# Swapping residues in a nanobody against a HEPN AbiU2-like protein

The target is a HEPN AbiU2-like domain-containing protein from Flavobacteriaceae.

Target sequence: MYTSKDILFHIKHYENELTESYQLLGFLESGAVKGNTSVAQSSIEEVIKHIKFICFFTSCFLDIASSLRGLVDCDTHWERKFYLKNGFVVIYESVKTFGKHQKEIHSLIKSDFPQLEHRYKVITQNLRKLKKEHKYDKIIATFRNKAGAHYDENFEAYFENLKLIDKPISVKTLSDFANFLMSLIVFWSDLIDIFNNKTEKDMRAAKEKISGNDVTVITADLTNSESNENC

Starting nanobody, numbered sequentially: QVQLVESGGGLVQPGGRLRLSCAASGFTLDDFLRQWYRQSPGTERELVAAIPPKSDSADYGDSVKGRFTISRDNAKTTVYLEMNSLKPEDTATYYCSATDLRDRYWGRGTQVTVSS

Predicted complex (target, then binder):
């Protein structure tokens, strides 16, 4: 059985991963590499798309993992409801967003990263199993559709909506979808590593043709960006 | 069936070094946090080191920082603990562990004895 400390270690790790990914995104979007590298603009645009996905799903993971830690550590029934509510909203939004982009992601993988296509299919199959097991379309989507009214005077409707998710199985639901999001993050990290290795080789080859003996590691240049966020 | 098997323990003199290995079978470790724990008789298990999925980043217990290094071999699903500058107080049974946000697995342990 995992502990509050195990969850904390995952949160700290993926906070770091998100910070690094977001710094890289800011660097690439700033235009700092424009005109200073031989990397094709289309390759940069594709990396930006994948970095945006990993940033989003990492933030979703962090929110669910934080809710799980809160559930382990909380002392009151209302704190339990608070953490369950926040976690289930994130499950809904993350699964909805993944479904919205699923075909686009698959198409990119087939064309540019065919060695990863089997892993991607396994991930989507696992998501379908989780949605069925936890009745995503019936329970989770219904909860989220009703939660939009939680800040009006109708406490009775709000409280009845909370009952949909305040069940013994709900901690397992959060855990299962957190693990699903973690599998996505690891998958995208591998995809970005493959792309970075390809880009680094192209940069090195171009510089060798020009200078013959002067090689600059492109990864170091991509990591020297100034972050626009203080988290 | 998931199995974690530690190896590389033994008797070593103070100031010596050892390298522990933890091999996994029955699943891949890509999504798992990998850890080393240790336990001396009459004490609770203590975290020694942890390494997250797909990362070079690691965390260490205060008493072993700078002396111990955890690493993982992505291709072989094996995790290592390099132990340098060993002290008598490092004498313990060392256990590897693998966790995600649902499951935890333990190895059987390997004995490390630093003679005094």
């Amino acid at each position: 059985m995992y502990t509050s400390k195990d969850i904390l270690f995952h949160i700290k790790h993926y906070e770091n991963e998100l910070t690094e990914s977001y710094q890289l995104l800011g660097f690439l979007e700033s235009g700092a590499v424009k005109g200073n590298t031989s990397v094709a603009q289309s390759s940069i645009e594709e990396v930006i798309k994948h970095i945006k996905f990993i940033c989003f799903f990492t933030s979703c993971f962090l929110d669910i993992a934080s809710s799980l830690r809160g559930l382990v550590d909380c002392d009151t029934h209302w704190e339990r409801k608070f953490y369950l509510k926040n976690g289930f909203v994130v499950i809904y939004e993350s699964v909805k967003t993944f479904g919205k982009h699923q075909k686009e992601i698959h198409s990119l993988i087939k064309s540019d990263f065919p060695q990863l296509e089997h892993r991607y299919k396994v991930i989507t199959q696992n998501l379908r199993k989780l949605k069925k097991e936890h009745k995503y379309d019936k329970i989770i989507a219904t909860f989220r559709n009703k939660a939009g009214a939680h800040y009006d005077e109708n406490f009775e409707a709000y409280f009845e909506n909370l009952k949909l998710i305040d069940k013994p199985i709900s901690v397992k639901t959060l855990s299962d979808f957190a693990n699903f999001l973690m599998s996505l993050i690891v998958f995208w990290s591998d995809l970005i590593d493959i792309f970075n290795n390809k880009t680094e080789k192209d940069m090195r080859a171009a510089k060798e043709k020009i200078s013959g003996n002067d090689v600059t590691v492109i990864t170091a240049d991509l990591t020297n960006s100034e972050s626009n966020e203080n988290c | 069936q998931v199995q974690l098997v530690e190896s590389g323990g033994g008797l070593v003199q103070p100031g010596g070094r050892l390298r522990l290995s933890c091999a996994a079978s029955g699943f891949t470790l890509d999504d798992f946090l990998r850890q080393w724990y240790r336990q001396s008789p009459g004490t609770e298990r203590e975290l020694v080191a942890a390494i997250p999925p797909k990362s070079d980043s690691a965390d260490y217990g205060d008493s072993v920082k700078g002396r111990f290094t955890i690493s993982r071999d992505n291709a072989k699903t094996t995790v290592y603990l390099e132990m340098n500058s060993l002290k008598p107080e490092d004498t313990a049974t060392y256990y590897c562990s693998a966790t995600d946000l649902r499951d935890r697995y333990w190895g059987r342990g390997t004995q490390v004895t630093v003679s005094s």

All structures are computer models, and effects on binding are predicted from them rather than measured.

## Round 1: arginine in place of Lys54

Problem: What does arginine in place of Lys54 do in the binder's CDR2 loop?

Solution: The swap is predicted to be advantageous, and this design becomes the parent, the basis for further swaps. Lysine touches target Val186 and forms a salt bridge with Asp190. Arginine keeps both, adding a salt bridge to target Asp193 and hydrogen bonds to Ser189. Its broad, positively charged tip probably suits this acidic patch.

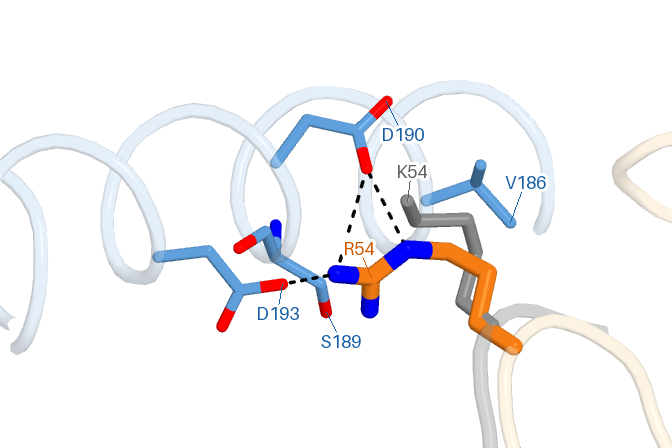
Arginine (orange) in place of Lys54 (gray), with target Val186, Ser189, Asp190 and Asp193 (blue). Only one of the repeated predictions is pictured each time, with dashes for its possible hydrogen bonds; the discussion ignores those that don't recur across predictions.

## Round 2: lysine in place of Thr99, asparagine in place of Asp100, phenylalanine in place of Leu101

Problem: How do these neighboring CDR3 swaps fare together?

Solution: They are predicted to be severely damaging. In the parent, Thr99 grazes target Asp6 and His10, Asp100 hydrogen-bonds to target Asn179, and Leu101 nestles among target Ile7, His10, Phe61 and Leu68. The variant cannot be placed reliably, and no single swap can be blamed.

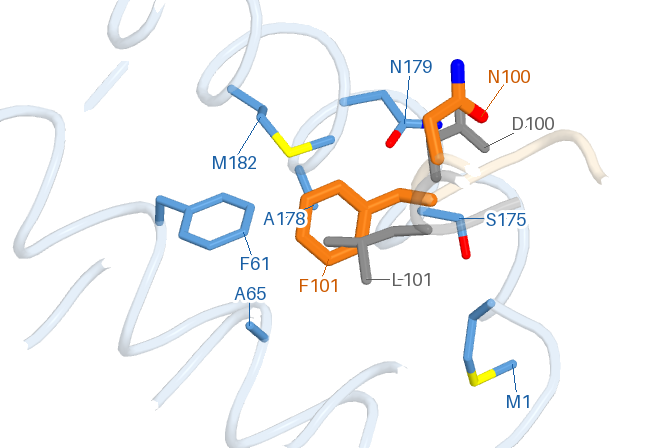
Phenylalanine in place of Leu101 and asparagine in place of Asp100, overlaid on the parent's pose, with target Phe61, Asn179 and Met182.

## Round 3: alanine in place of Thr99

Problem: What follows from alanine in place of Thr99 in CDR3?

Solution: This is predicted to be highly damaging. Threonine only brushes target Asp6 and His10, yet alanine leaves no dependable binding arrangement. Such light contacts do not explain the loss.

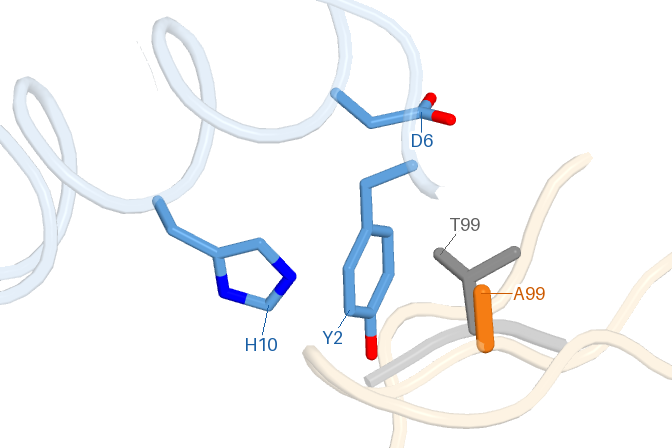
Alanine in place of Thr99, with target Tyr2, Asp6 and His10.

## Round 4: glutamate in place of Pro52

Problem: How does CDR2 respond to glutamate in place of Pro52?

Solution: Glutamate is predicted to be very damaging. Proline rests against target Phe9 and His13, whereas the variant's placement is uncertain. A flexible, charged residue may sacrifice both loop shape and packing against these rings.

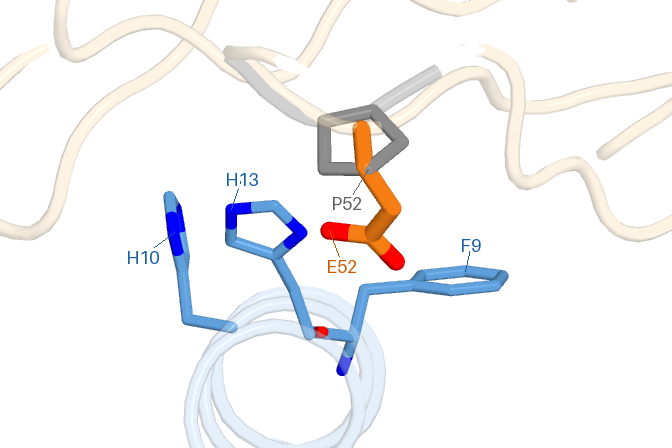
Glutamate in place of Pro52, with target Phe9, His10 and His13.

## Round 5: valine in place of Ser55

Problem: What happens with valine in place of Ser55 in CDR2?

Solution: The change is predicted to be strongly damaging. Serine skims target His13, and with valine no convincing complex emerges. A branched side chain may crowd or strain the loop.

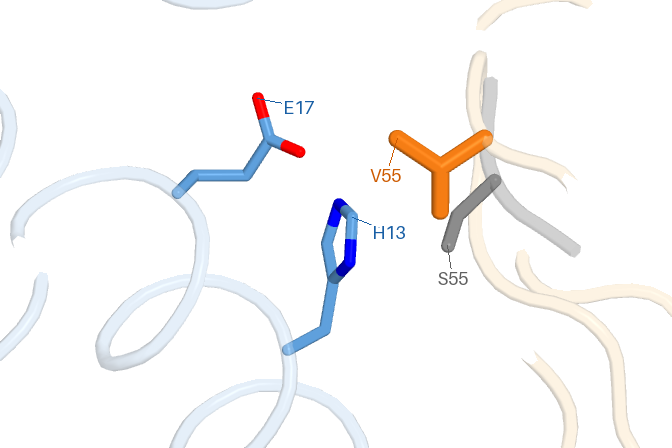
Valine in place of Ser55, with target His13 and Glu17.

## Round 6: asparagine in place of Asp31 and Asp100, phenylalanine in place of Leu101

Problem: What comes of combining these CDR1 and CDR3 swaps?

Solution: The combination is predicted to be advantageous and becomes the parent. Phe101 keeps leucine's contacts and adds packing against target Tyr2, Ser175, Ala178 and Met182, plausibly filling a largely hydrophobic pocket. Asn31 settles against target Met182, which aspartate only grazed, while Asn100 touches target Asn179 without the earlier hydrogen bond. Credit belongs to the set, although round 2 now suggests that Lys99 hurts, Asn31 helps, or both.

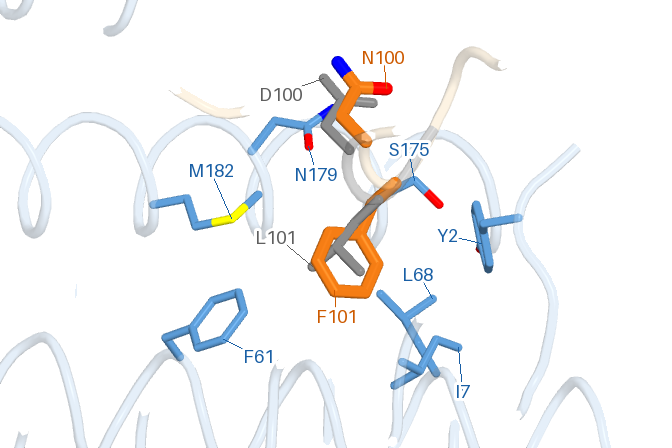
Phenylalanine in place of Leu101 and asparagine in place of Asp100, with target Ile7, Phe61, Leu68 and Asn179.

## Round 7: histidine in place of Arg102

Problem: What is the effect of histidine in place of Arg102 in CDR3?

Solution: It is predicted to be severely damaging. Arginine forms a salt bridge with target Asp176, despite the nearby positive charge of target Lys172. Histidine, shorter and mostly neutral, touches only Lys172, so the lost bridge is the likely cost.

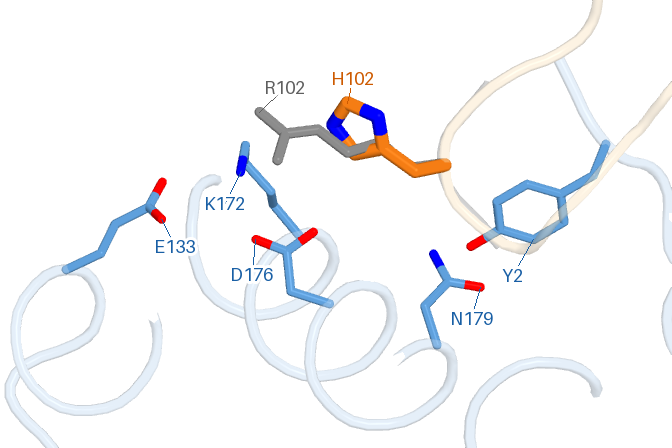
Histidine in place of Arg102, with target Lys172 and Asp176.

## Round 8: tyrosine in place of Asn100

Problem: How does tyrosine in place of Asn100 fare in CDR3?

Solution: Tyrosine is predicted to be highly damaging. Asparagine lies against target Asn179, while the variant finds no trustworthy fit. The ring may be too bulky here.

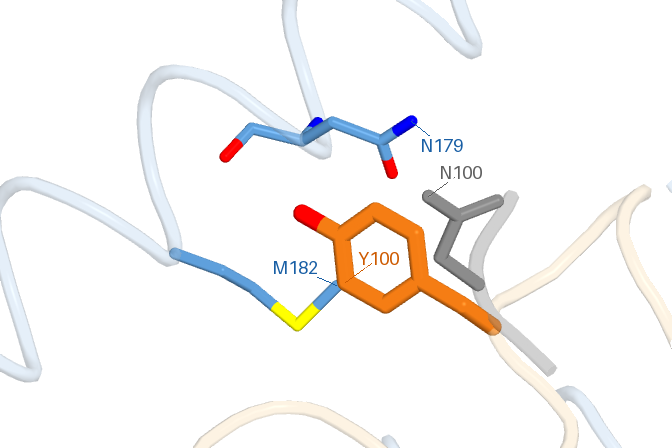
Tyrosine in place of Asn100, with target Asn179 and Met182.

## Round 9: glutamine in place of Arg104

Problem: What does glutamine in place of Arg104 do in CDR3?

Solution: The swap is predicted to be tolerated, with no clear gain, so the parent stays. Glutamine keeps the hydrogen bond to the backbone of target Met1 but loses the packing there and the salt bridge to Asp6. New hydrogen bonds elsewhere, to target Ser183 and Asn179, may compensate.

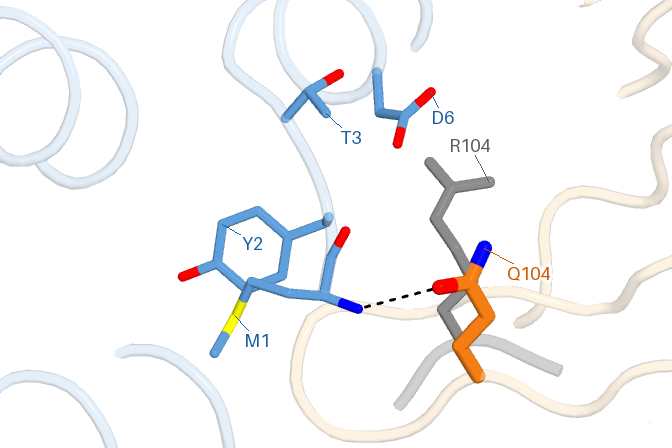
Glutamine in place of Arg104, with target Met1 and Asp6.

## Round 10: glycine in place of Ser55

Problem: What happens with glycine in place of Ser55 in CDR2?

Solution: Predicted to be advantageous, glycine joins the parent. Serine brushes target His13 and Glu17, and glycine makes no lasting contact. However, binder Asp30 gains a hydrogen bond to target Ser183, and binder Asn31 meets target Asn179. Given valine's result, the loop may benefit from less bulk or more backbone freedom.

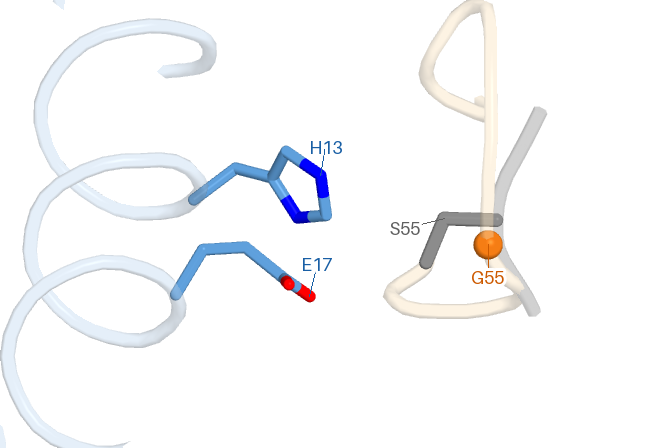
Glycine in place of Ser55, with target His13 and Glu17.

## Round 11: lysine in place of Thr99

Problem: How does lysine in place of Thr99 fare alone?

Solution: It is predicted to be damaging. Lysine keeps threonine's packing against target Tyr2, adding a backbone hydrogen bond there and a salt bridge to Asp6. Meanwhile, binder Leu33 and Gln35 lose contacts with target Asp6, and binder Ala50 leaves target Phe9. These losses apparently outweigh the new bonds.

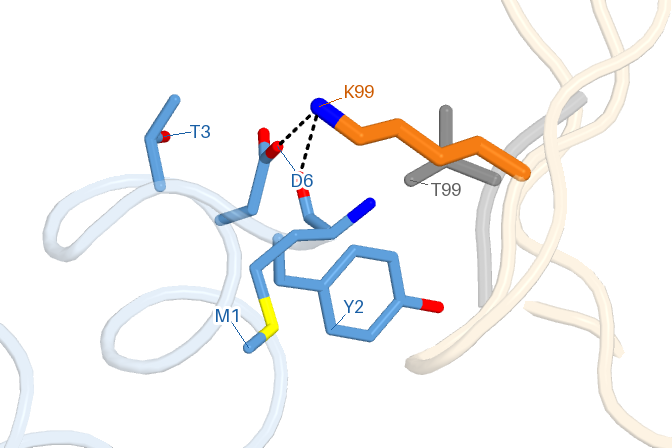
Lysine in place of Thr99, with target Tyr2 and Asp6.

## Round 12: methionine in place of Phe101

Problem: What follows from methionine in place of Phe101 in CDR3?

Solution: Methionine is predicted to be damaging. It retains the backbone hydrogen bonds to target Ser175 and Asn179 and reaches Ala65, but gives up packing against Tyr2, Leu68, Ser175 and Asn179. A flexible chain probably fills the pocket less well than a ring.

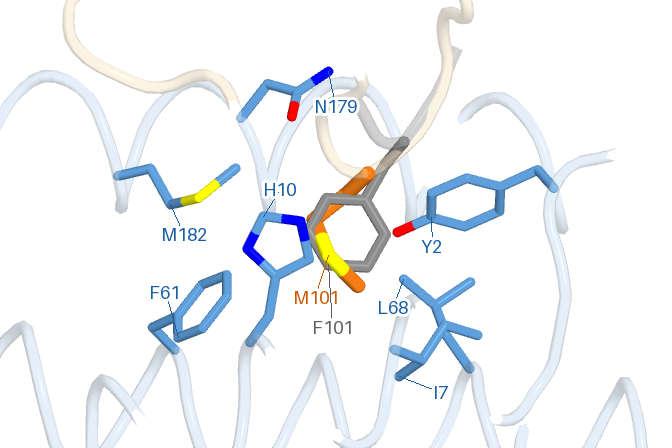
Methionine in place of Phe101, with target Tyr2, Phe61 and Leu68.

## Round 13: leucine in place of Phe101

Problem: What about leucine in place of Phe101, restoring the starting residue?

Solution: The reversal is predicted to be strongly damaging. Leucine stays in the pocket but no longer presses against target Tyr2, Ser175, Ala178 or Asn179, and some CDR1 contacts disappear. This isolates phenylalanine's value in the present parent, probably owed to its broader surface.

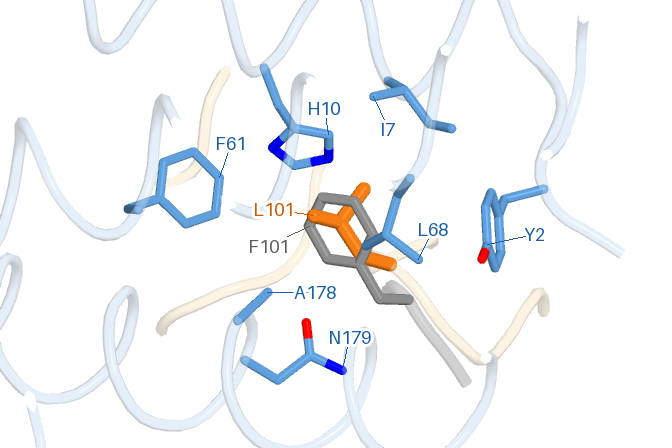
Leucine in place of Phe101, with target Tyr2, Phe61, Ala178 and Asn179.

## Round 14: asparagine in place of Asp30, leucine in place of Arg54, proline in place of Arg102

Problem: What results from one swap in each CDR loop?

Solution: Together they are predicted to be severely damaging. In the parent, Asp30 hydrogen-bonds to target Ser183, and the arginines pair with target Asp190, Asp193 and Asp176. The variant has no reliable placement. Removing both positive charges is a plausible cause, but the effects cannot be separated.

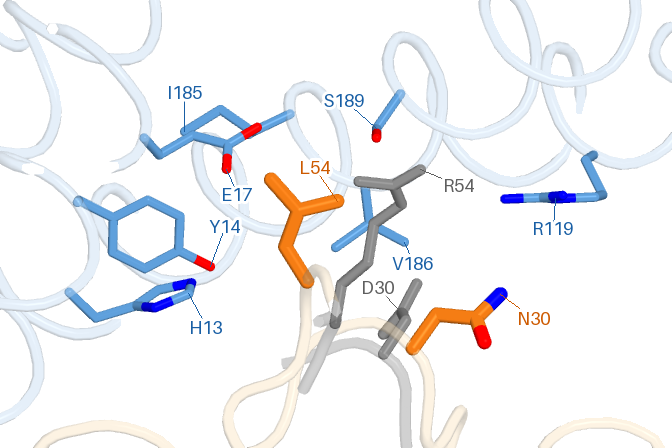
Leucine in place of Arg54 and asparagine in place of Asp30, with target His13, Val186 and Ser189.

## Round 15: tyrosine in place of Arg102

Problem: How does CDR3 respond to tyrosine in place of Arg102?

Solution: This swap is predicted to be very damaging. Tyrosine keeps contact with target Lys172 and Ser175 and reaches Met1, but loses the salt bridge to Asp176. As with histidine, a ring seems a poor substitute for the charge.

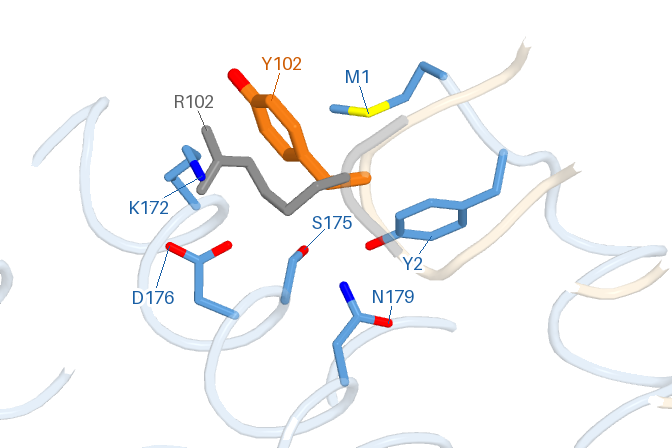
Tyrosine in place of Arg102, with target Met1, Lys172, Ser175 and Asp176.

## Round 16: isoleucine in place of Asp103

Problem: What is the effect of isoleucine in place of Asp103 in CDR3?

Solution: Isoleucine is predicted to be advantageous and enters the parent. Aspartate grazes target Met1, while isoleucine has no consistent partner. Elsewhere, binder Asn31, Pro53 and Asp56 gain contacts with target Ser183, Val186 and His13, respectively, as CDR1 hydrogen bonds to Ser183 and Asn179 vanish. The benefit may be indirect, since local contacts do not explain it.

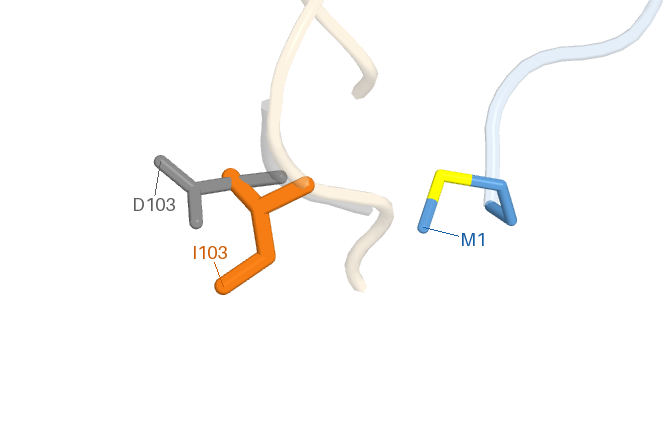
Isoleucine in place of Asp103, with target Met1.

## Round 17: lysine in place of Thr99

Problem: With Ile103 in the parent, what does lysine in place of Thr99 do?

Solution: Here it is predicted to be highly damaging. Where threonine skims target Tyr2 and Asp6, lysine bonds to both, but binder Leu33 and Gln35 again lose their contacts with Asp6. The repetition suggests that lysine competes for an already engaged partner.

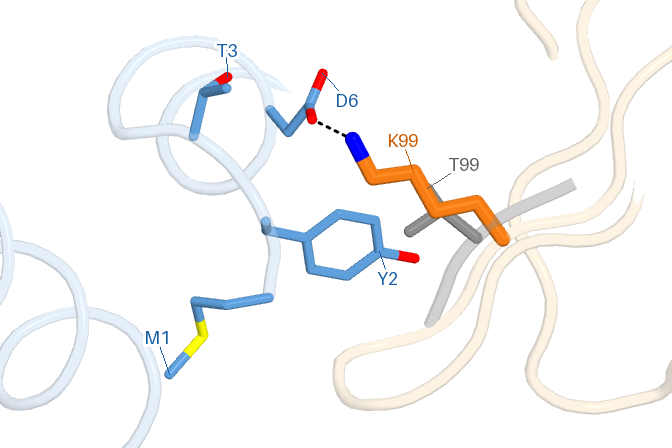
Lysine in place of Thr99, with target Met1, Tyr2, Thr3 and Asp6.

## What this target wants from a binder

The best design comes from round 16 and is predicted to bind far better than the start. It carries Asn31, Arg54, Gly55, Asn100, Phe101 and Ile103.

Final sequence: QVQLVESGGGLVQPGGRLRLSCAASGFTLDNFLRQWYRQSPGTERELVAAIPPRGDSADYGDSVKGRFTISRDNAKTTVYLEMNSLKPEDTATYYCSATNFRIRYWGRGTQVTVSS

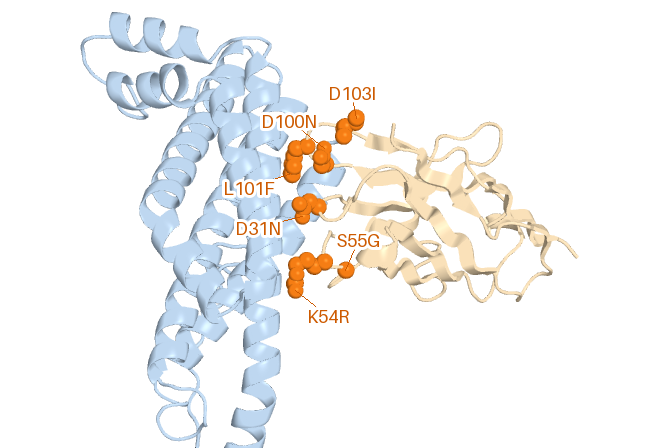
The final complex, with the target pale blue, the binder pale orange and changed side chains as orange spheres.

The predictions favor phenylalanine at binder position 101, in the pocket lined by target Ile7, His10, Phe61 and Leu68. They favor arginines at 54, facing target Asp190 and Asp193, and at 102, facing target Asp176. Binder Leu33 and Pro52 cover target Phe9, while binder Gln35 and Arg104 engage target Asp6, although glutamine is tolerated at 104.

In supporting binder positions, the models prefer glycine at 55, threonine at 99 and isoleucine at 103; the asparagines at 31 and 100 arrive only as part of a set. They disfavor glutamate at 52, valine at 55, tyrosine at 100, slimmer side chains at 101, neutral rings at 102, and alanine or lysine at 99, where even a new salt bridge comes with the loss of existing contacts.